The target was a Flavobacteriales protein of the pyridoxamine 5'-phosphate oxidase family, possibly a single domain of it. The site, approached by a nanobody, combined strand, loop and helical segments with the end of the chain.

Target sequence: MKLTAEIKDSLSTSVLCWLATSSAENIPNVSPKEIFSYFENDSIIVANIASPQTVRNIKQNKNVCISFIDILKQKGFQLKGTAEVIEKSSSEFSKMENILTS

Starting nanobody: QVQLQESGGGLVQAGGSLRLSCAASGRTFILNLMGWFRQAPGKEREFVATIFLLLGYPYYTDSVKGRFTISRDNAKNTVYLQMNSLKPDDTAVYYCAATVKSGRIRRKPENYDYWGQGTQVTVSS

This is the structural model for those sequences.
């Protein structure tokens, strides 16, 4: 899915995003994420610091939803897609970490 | 409309500790990140640590990991930098910085909107 300039701008001004996941048994989980960024025109990188259920869910069910809002503008977005967990051992990890820390 | 005031700098022997404080005043509710930079003579201002004010996630430059701890007290609008096991290489003017930006860890000075005046930390051997 292509991220528009409006979505990228809104993501850049949002304090939190909320990552919704589901278990294989369709039990939902939603957790706040403080460290995130858009990536290219079609993806969002999210640091998962203290939410092991998020990781377990994604490994069983890749379908996710990210929600974020600019409270002052009362403008928000809901983005649906599929997720992949990038582990520290992955060759992609340092690239993702660099984007979130630049 | 945000002012930052550092305190706690000084002279300390290598291996010692100092605690820096940064008090924010004004429209502090707009701030999302606060952190510390330092500048040694003849060097560019470098990132030390930052903390997300809402959930409190800290991030450190590699050279201070395990020795420095950043924390916040939102009731006092104050951020602290506890510096332990200080080395002569830590000698610098330490600046508090704050930004309205969110989402990413911000290590570049140009990402910070508000700055304190700096406090000198000198570590002697």
């Amino acid at each position: 899915m292509k991220l528009t300039a409006e979505i990228k701008d809104s993501l850049s001004t949002s304090v939190l995003c909320w990552l919704a996941t589901s278990s294989a048994e369709n039990i939902p989980n939603v957790s706040p994420k403080e460290i995130f960024s858009y990536f290219e025109n079609d993806s969002i990188i999210v640091a998962n610091i203290a939410s092991p259920q998020t990781v377990r869910n994604i490994k069983q069910n890749k379908n996710v939803c990210i929600s974020f809002i600019d409270i002052l503008k009362q403008k928000g977005f809901q983005l649906k897609g599929t997720a992949e967990v990038i582990e520290k051992s992955s060759s992609e990890f340092s690239k993702m970490e660099n984007i979130l820390t630049s | 409309q945000v002012q930052l005031q550092e305190s706690g700098g000084g002279l300390v022997q290598a291996g010692g500790s100092l605690r820096l404080s940064c008090a924010a005043s004004g429209r502090t509710f707009i701030l999302n990140l606060m952190g510390w930079f330092r500048q040694a003579p003849g060097k560019e201002r470098e990132f030390v640590a930052t903390i997300f004010l809402l959930l409190g996630y800290p991030y450190y430059t590699d050279s201070v990991k395990g020795r420095f701890t950043i924390s916040r007290d939102n009731a006092k609008n104050t951020v602290y930098l506890q510096m332990n096991s200080l080395k002569p290489d830590d000698t610098a003017v330490y600046y508090c910085a704050a930004t309205v930006k969110s989402g990413r860890i911000r290590r570049k000075p140009e990402n910070y909107d508000y700055w304190g005046q700096g406090t000198q930390v000198t570590v002697s051997s």

Numbering is sequential along each chain, without antibody conventions. All structures and effects described here were computed, and none was measured. Replacements were made in the binder, each candidate being compared with the parent sequence, the best design up to that point.

The first candidate was Tyr59Asn + Gly103Phe. In CDR2, Tyr59 lay against target Thr101, while Gly103 in CDR3 hydrogen-bonded backbone to backbone with target Phe36. It ranked lower. Asn59 made no lasting contact, and Phe103 touched the target around Ser12 and Phe36 but lost the backbone bond, probably a poor trade.

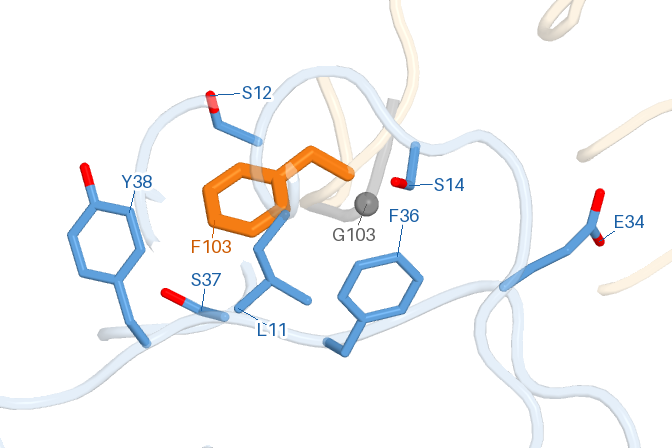
Gly103Phe near target Ser12, Phe36 and Tyr38, with the old side chain gray, the new one orange and target residues blue. In every panel, a dashed line is a polar contact in that particular model; the text goes by what most predictions agree on, which may be fewer bonds.

In Ile30Ser + Ser102Thr, Ile30 of CDR1 had no regular contact, and binder Ser102 bonded to the backbone of target Ser14. This candidate outperformed its parent in silico and replaced it. Ser30 stayed off the interface, while Thr102 bonded to the backbones of target Ser12 and Ser14 and leaned on Val15. Threonine keeps the hydroxyl and adds a methyl, making it the likelier contributor.

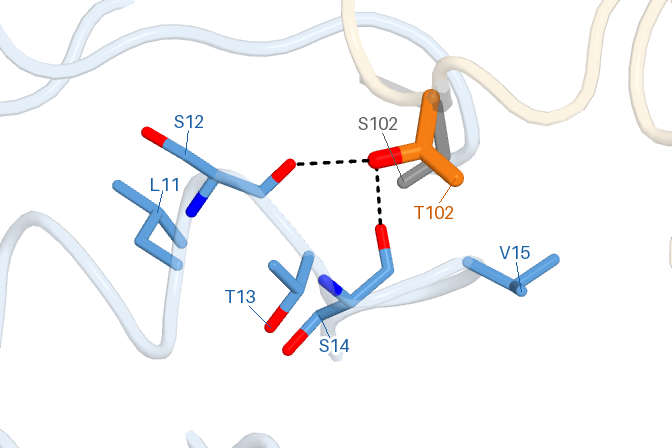
Ser102Thr beside target Ser12, Ser14 and Val15.

Arg104His replaced an arginine that rested on target Ser37 and Leu100 and bonded to target Ser102. It ranked below the parent. His104 hydrogen-bonded to target Ser37, Ser102 and the Ile99 backbone, but left Leu100, and that lost packing may have mattered.

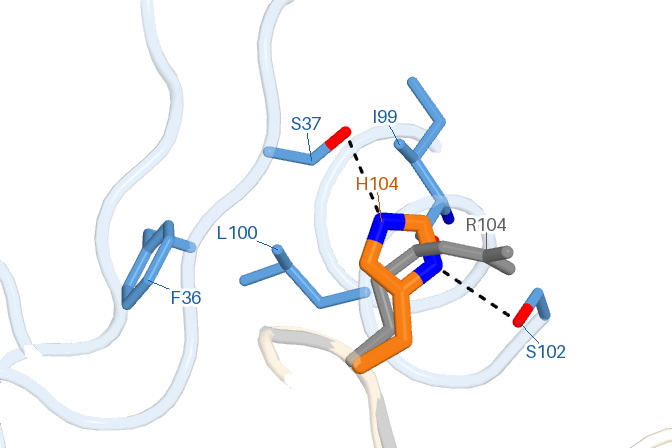
Arg104His with target Ser37, Ile99, Leu100 and Ser102.

Arg104His + Arg106Phe also replaced a residue that only grazed target Ser102. The pair ranked far lower, and the binder could not be placed reliably. Since histidine alone cost less, Phe106 probably added to the damage.

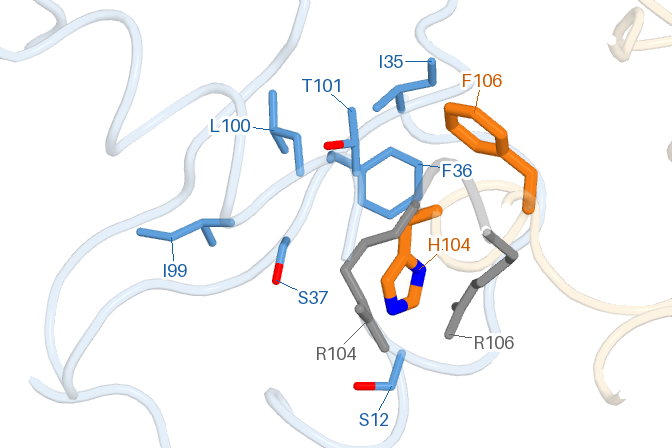
Arg104His + Arg106Phe near target Phe36, Ser37 and Leu100.

Next came Leu33Gln + Leu54Val. Leu33 in CDR1 had no consistent contact, and Leu54 in CDR2 touched target Leu16. The candidate ranked higher and became the parent sequence. Val54 met target Val15 and Leu16 and gained a backbone bond to Glu34, perhaps because a shorter side chain let the loop sit closer. Gln33 remained off the target, though an indirect contribution was possible.

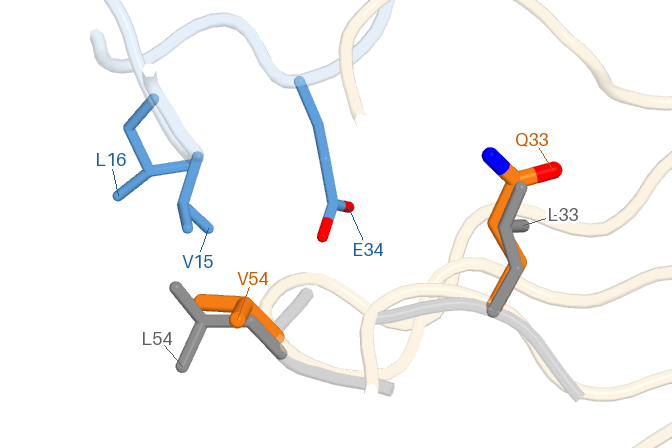
Leu33Gln + Leu54Val, with target Val15, Leu16 and Glu34.

Val54Leu + Thr102Gly restored the leucine and removed the threonine lying along target Ser12 to Val15. It underperformed in silico. Leu54 lost the bond to target Glu34, and Gly102 kept only a backbone bond to Ser12, so both plausibly contributed.

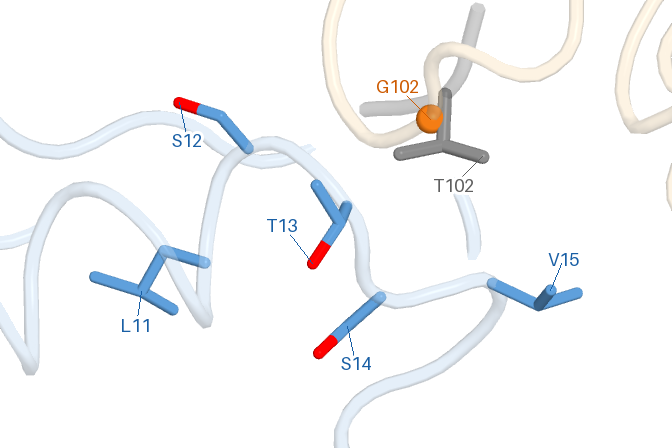
Thr102Gly beside target Ser12, Ser14 and Val15.

Val54Tyr + Ile105Met changed the valine on target Val15 and Leu16, and a CDR3 isoleucine that touched target Ile35 and Thr101 and paired with the Leu100 backbone. The ranking fell. The backbone bonds survived, but Tyr54 left Leu16 and Met105 left Ile35, suggesting that the branched side chains fitted these hydrophobic spots better.

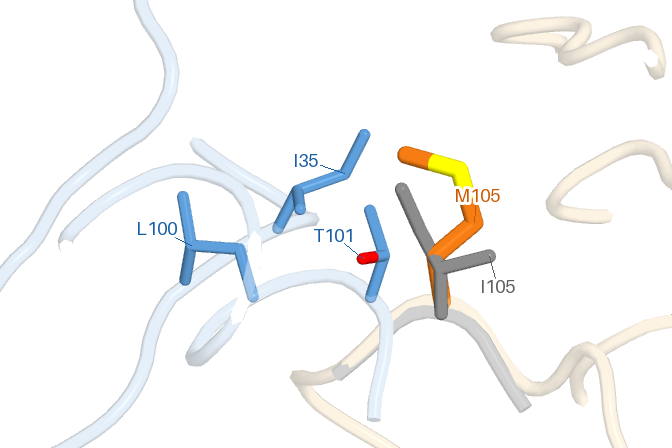
Ile105Met among target Ile35, Leu100 and Thr101.

Leu55Tyr altered a CDR2 residue that covered target Leu16, Pro32 and Glu34, its backbone bonding to Glu34. This ranked lower than the parent. Tyr55 kept all those contacts, so they offered little explanation, although binder Arg107 lost a bond to target Thr101.

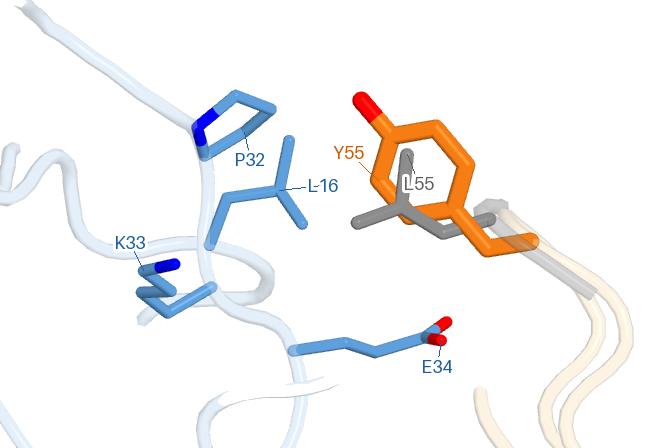
Leu55Tyr against target Leu16, Pro32 and Glu34.

Thr102Gly + Arg107Met removed the threonine bonded to target Ser12 and Ser14, and an arginine that touched and hydrogen-bonded to target Thr101. It underperformed by a wide margin in silico. Gly102 hardly reached the target, and Met107 touched Thr101 without bonding. Losing polar anchors at both positions was the likely cause.

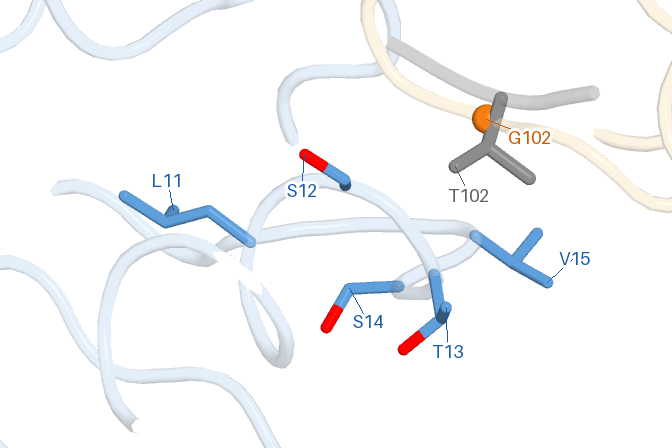
Thr102Gly with target Ser12 through Val15.

Gly103Ile + Ile105Leu changed the residues whose backbones paired with target Phe36 and Leu100. The candidate ranked far lower, with no trustworthy binding geometry. A branched side chain may have obstructed the close approach that glycine allowed, though Leu105 could also have been responsible.

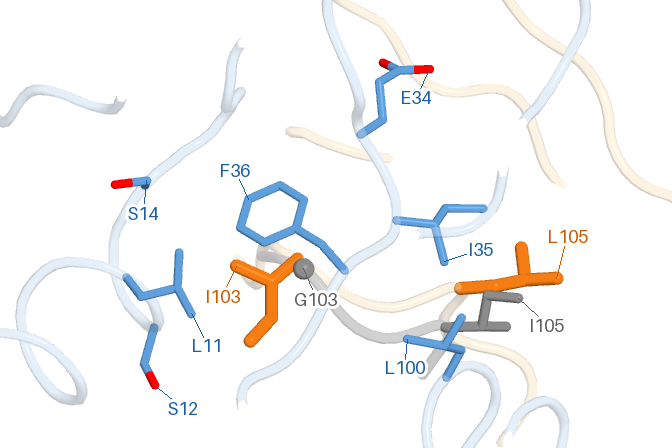
Gly103Ile + Ile105Leu near target Ile35, Phe36 and Leu100.

Gly103Leu + Ile105Tyr replaced the same backbone partners of target Phe36 and Leu100. This too fell far below the parent, and its placement was uncertain. Added bulk at either position may have disrupted the pairing.

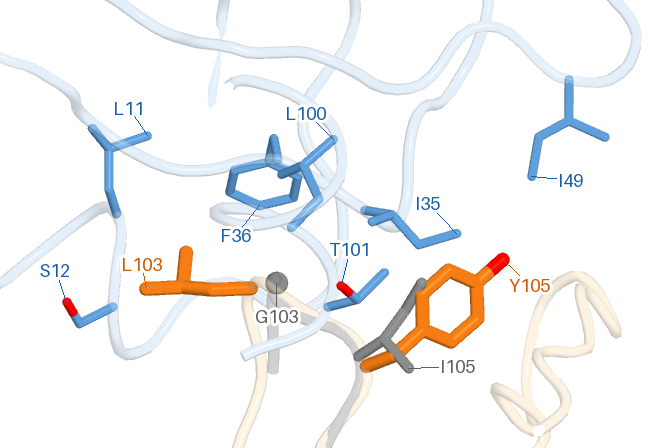
Gly103Leu + Ile105Tyr near target Ile35, Phe36 and Thr101.

In Leu55Val + Arg107Lys, the leucine had spanned target Leu16, Pro32 and Glu34, and the arginine had bonded to target Thr101. The ranking dropped sharply. Val55 retained only Glu34, apparently too short to reach the rest. Lys107 kept the charge but lost the hydrogen bonds, suggesting that charge alone could not substitute for the guanidinium group.

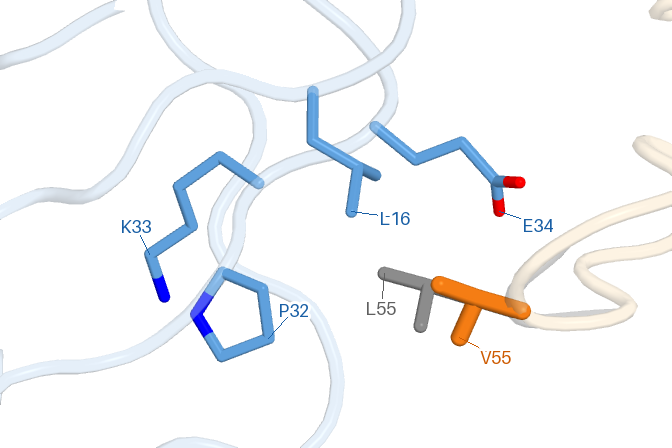
Leu55Val with target Leu16, Pro32 and Glu34.

Tyr57Asn + Arg104Asp exchanged a CDR2 ring lying on target Ile35 and Ile49, and the arginine on target Ser37 and Leu100. It underperformed in silico. Asn57 bonded to target Glu34 but left Ile35, and Asp104 left Ser37. New CDR3 backbone bonds to target Ser102 apparently did not make up for the lost packing.

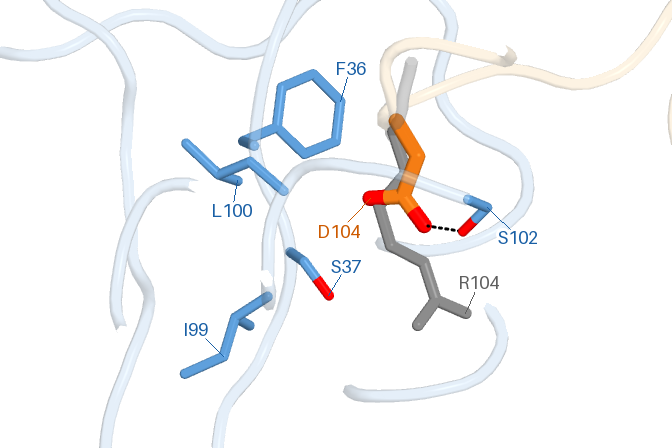
Arg104Asp near target Ser37, Leu100 and Ser102.

Arg104Trp, on its own, replaced the arginine contacting target Ser37, Leu100 and Ser102. It ranked much lower. Trp104 reached target Tyr38 and paired with the Phe36 backbone, but gave up Leu100 and the bond to Ser102, while several contacts with Thr101 vanished. The indole was probably too large for this spot.

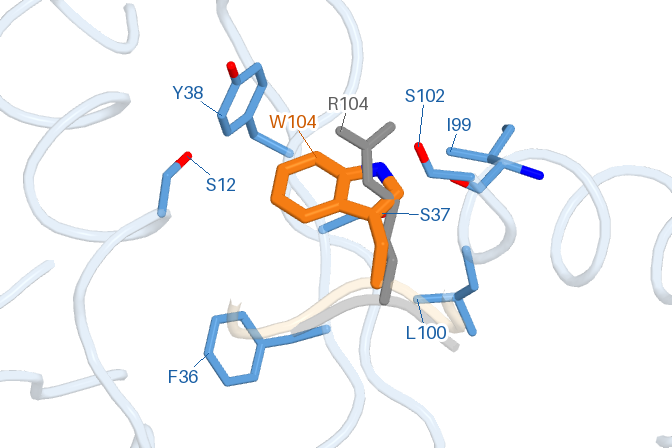
Arg104Trp with target Phe36, Ser37, Tyr38 and Ser102.

Thr102Tyr replaced the side chain bonded to the backbones of target Ser12 and Ser14. The result was a steep fall in rank. Tyr102 lay over target Thr13 to Val15 without those bonds, its hydroxyl presumably held too far out.

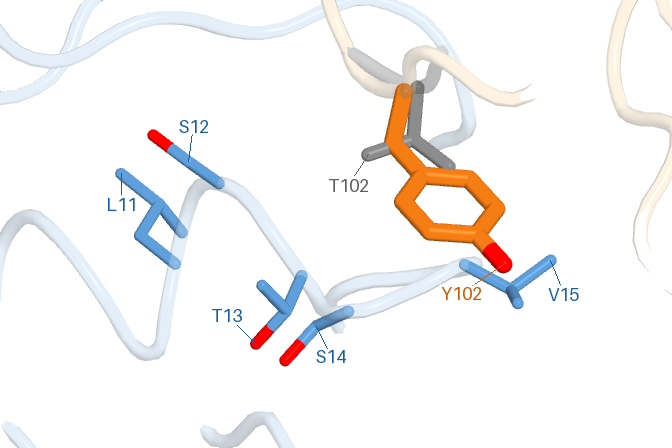
Thr102Tyr against target Thr13, Ser14 and Val15.

Arg104His was then tried on the current parent, where the arginine still touched target Ser37 and Leu100 and bonded to Ser102. It strongly outperformed that sequence in silico and was carried forward. His104 bonded to target Ser37 and Ser102 and this time retained Leu100. Binder Ile105 gained a backbone bond to target Ser102, and Tyr59 moved from target Thr101 to Ile35, although Arg107 lost its bonds to Thr101. The parent differed from that of the earlier attempt only by Leu33Gln + Leu54Val, which may have shifted the binder enough for the compact ring to fit.

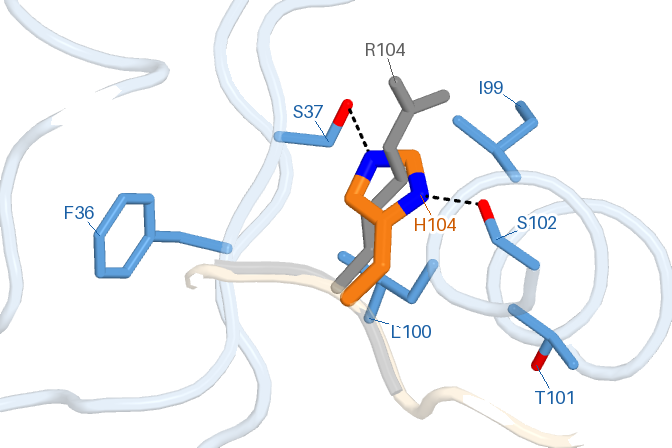
Arg104His among target Ser37, Leu100, Thr101 and Ser102.

Tyr57Arg + Arg106Gly replaced the tyrosine on target Ile35 and Ile49, now also bonded to the Ile49 backbone, and an arginine resting on target Ser102. This candidate ranked far lower. Arg57 only brushed target Glu34 and Ile49, and Gly106 made no lasting contact. A flexible, charged side chain was probably a poor cover for the isoleucines.

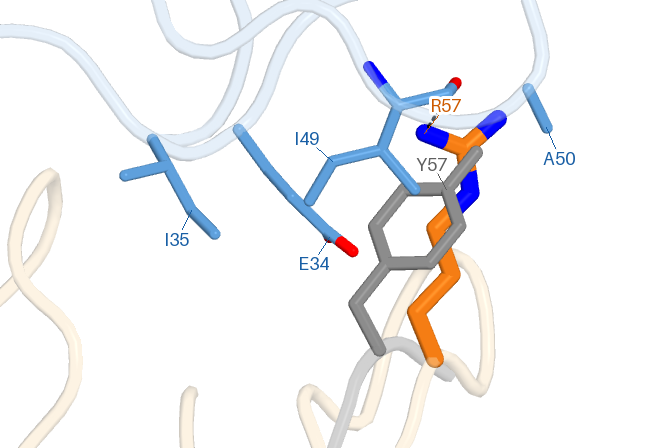
Tyr57Arg near target Glu34, Ile35 and Ile49.

Leu55Ile + Gly103Asp changed the leucine over target Leu16 and Pro32 to Glu34, and the glycine paired with target Phe36. It underperformed badly in silico. Both positions kept their contacts and Asp103 added target Ser12, though binder Tyr57 and Tyr59 each lost an interaction. The contacts hardly explained so large a drop, but crowding a carboxylate against Phe36 may have been costly.

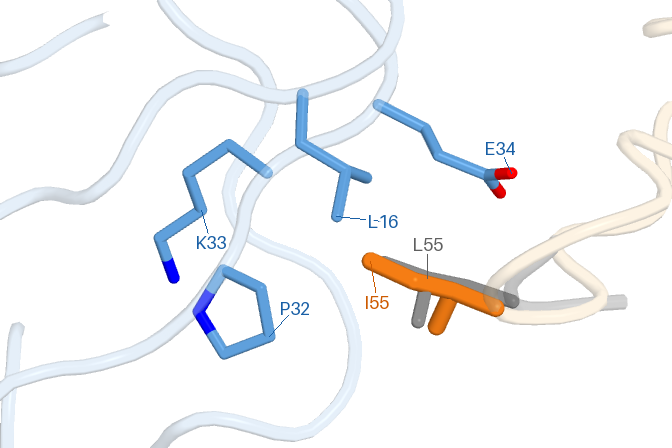
Leu55Ile against target Leu16, Pro32, Lys33 and Glu34.

Asn111His replaced a CDR3 amide that touched target Ser102 and bonded to its backbone. It ranked lower. His111 scarcely met that residue, and binder His104 lost its hold there too, suggesting that the asparagine helped position the target's chain end.

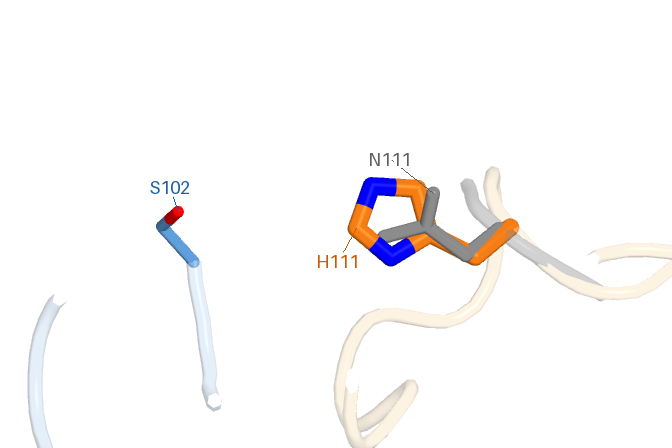
Asn111His beside target Ser102.

The best design overall carried Ile30Ser + Leu33Gln + Leu54Val + Ser102Thr + Arg104His. It ranked far higher than the starting nanobody, with a confidently predicted interface.

Its sequence: QVQLQESGGGLVQAGGSLRLSCAASGRTFSLNQMGWFRQAPGKEREFVATIFLVLGYPYYTDSVKGRFTISRDNAKNTVYLQMNSLKPDDTAVYYCAATVKTGHIRRKPENYDYWGQGTQVTVSS

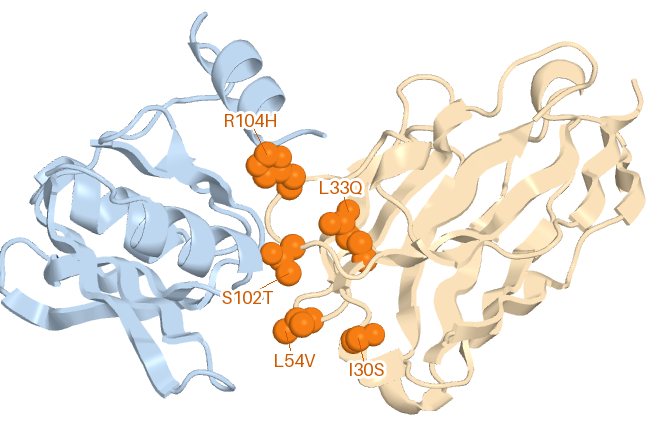
The final complex, with the target pale blue, the binder pale orange and side chains that differ from the start as orange spheres.

The predictions favored an interface carried by CDR2 packing and CDR3 hydrogen bonds. In CDR2, they preferred compact Val54 and the longer Leu55 over target Leu16, both with backbone bonds to Glu34, and aromatic Tyr57 and Tyr59 on target Ile35, with Tyr57 also covering Ile49. In CDR3, they favored a small hydroxyl side chain, Thr102, beside target Ser12 and Ser14, glycine at 103 against the Phe36 backbone, and branched Ile105 on Ile35. His104 suited target Ser37, Leu100 and Ser102, but only with Gln33 and Val54 present. Binder Arg106, Arg107, Lys108 and Asn111 held the target's chain end.

The predictions disfavored tyrosine at binder position 102, tryptophan at 104 and histidine at 111, along with every candidate that changed Leu55, Tyr57, Gly103, Ile105, Arg106 or Arg107, although most of those changes came in pairs. Extra contact from a larger side chain generally did not repay the loss of a well-placed hydrogen bond.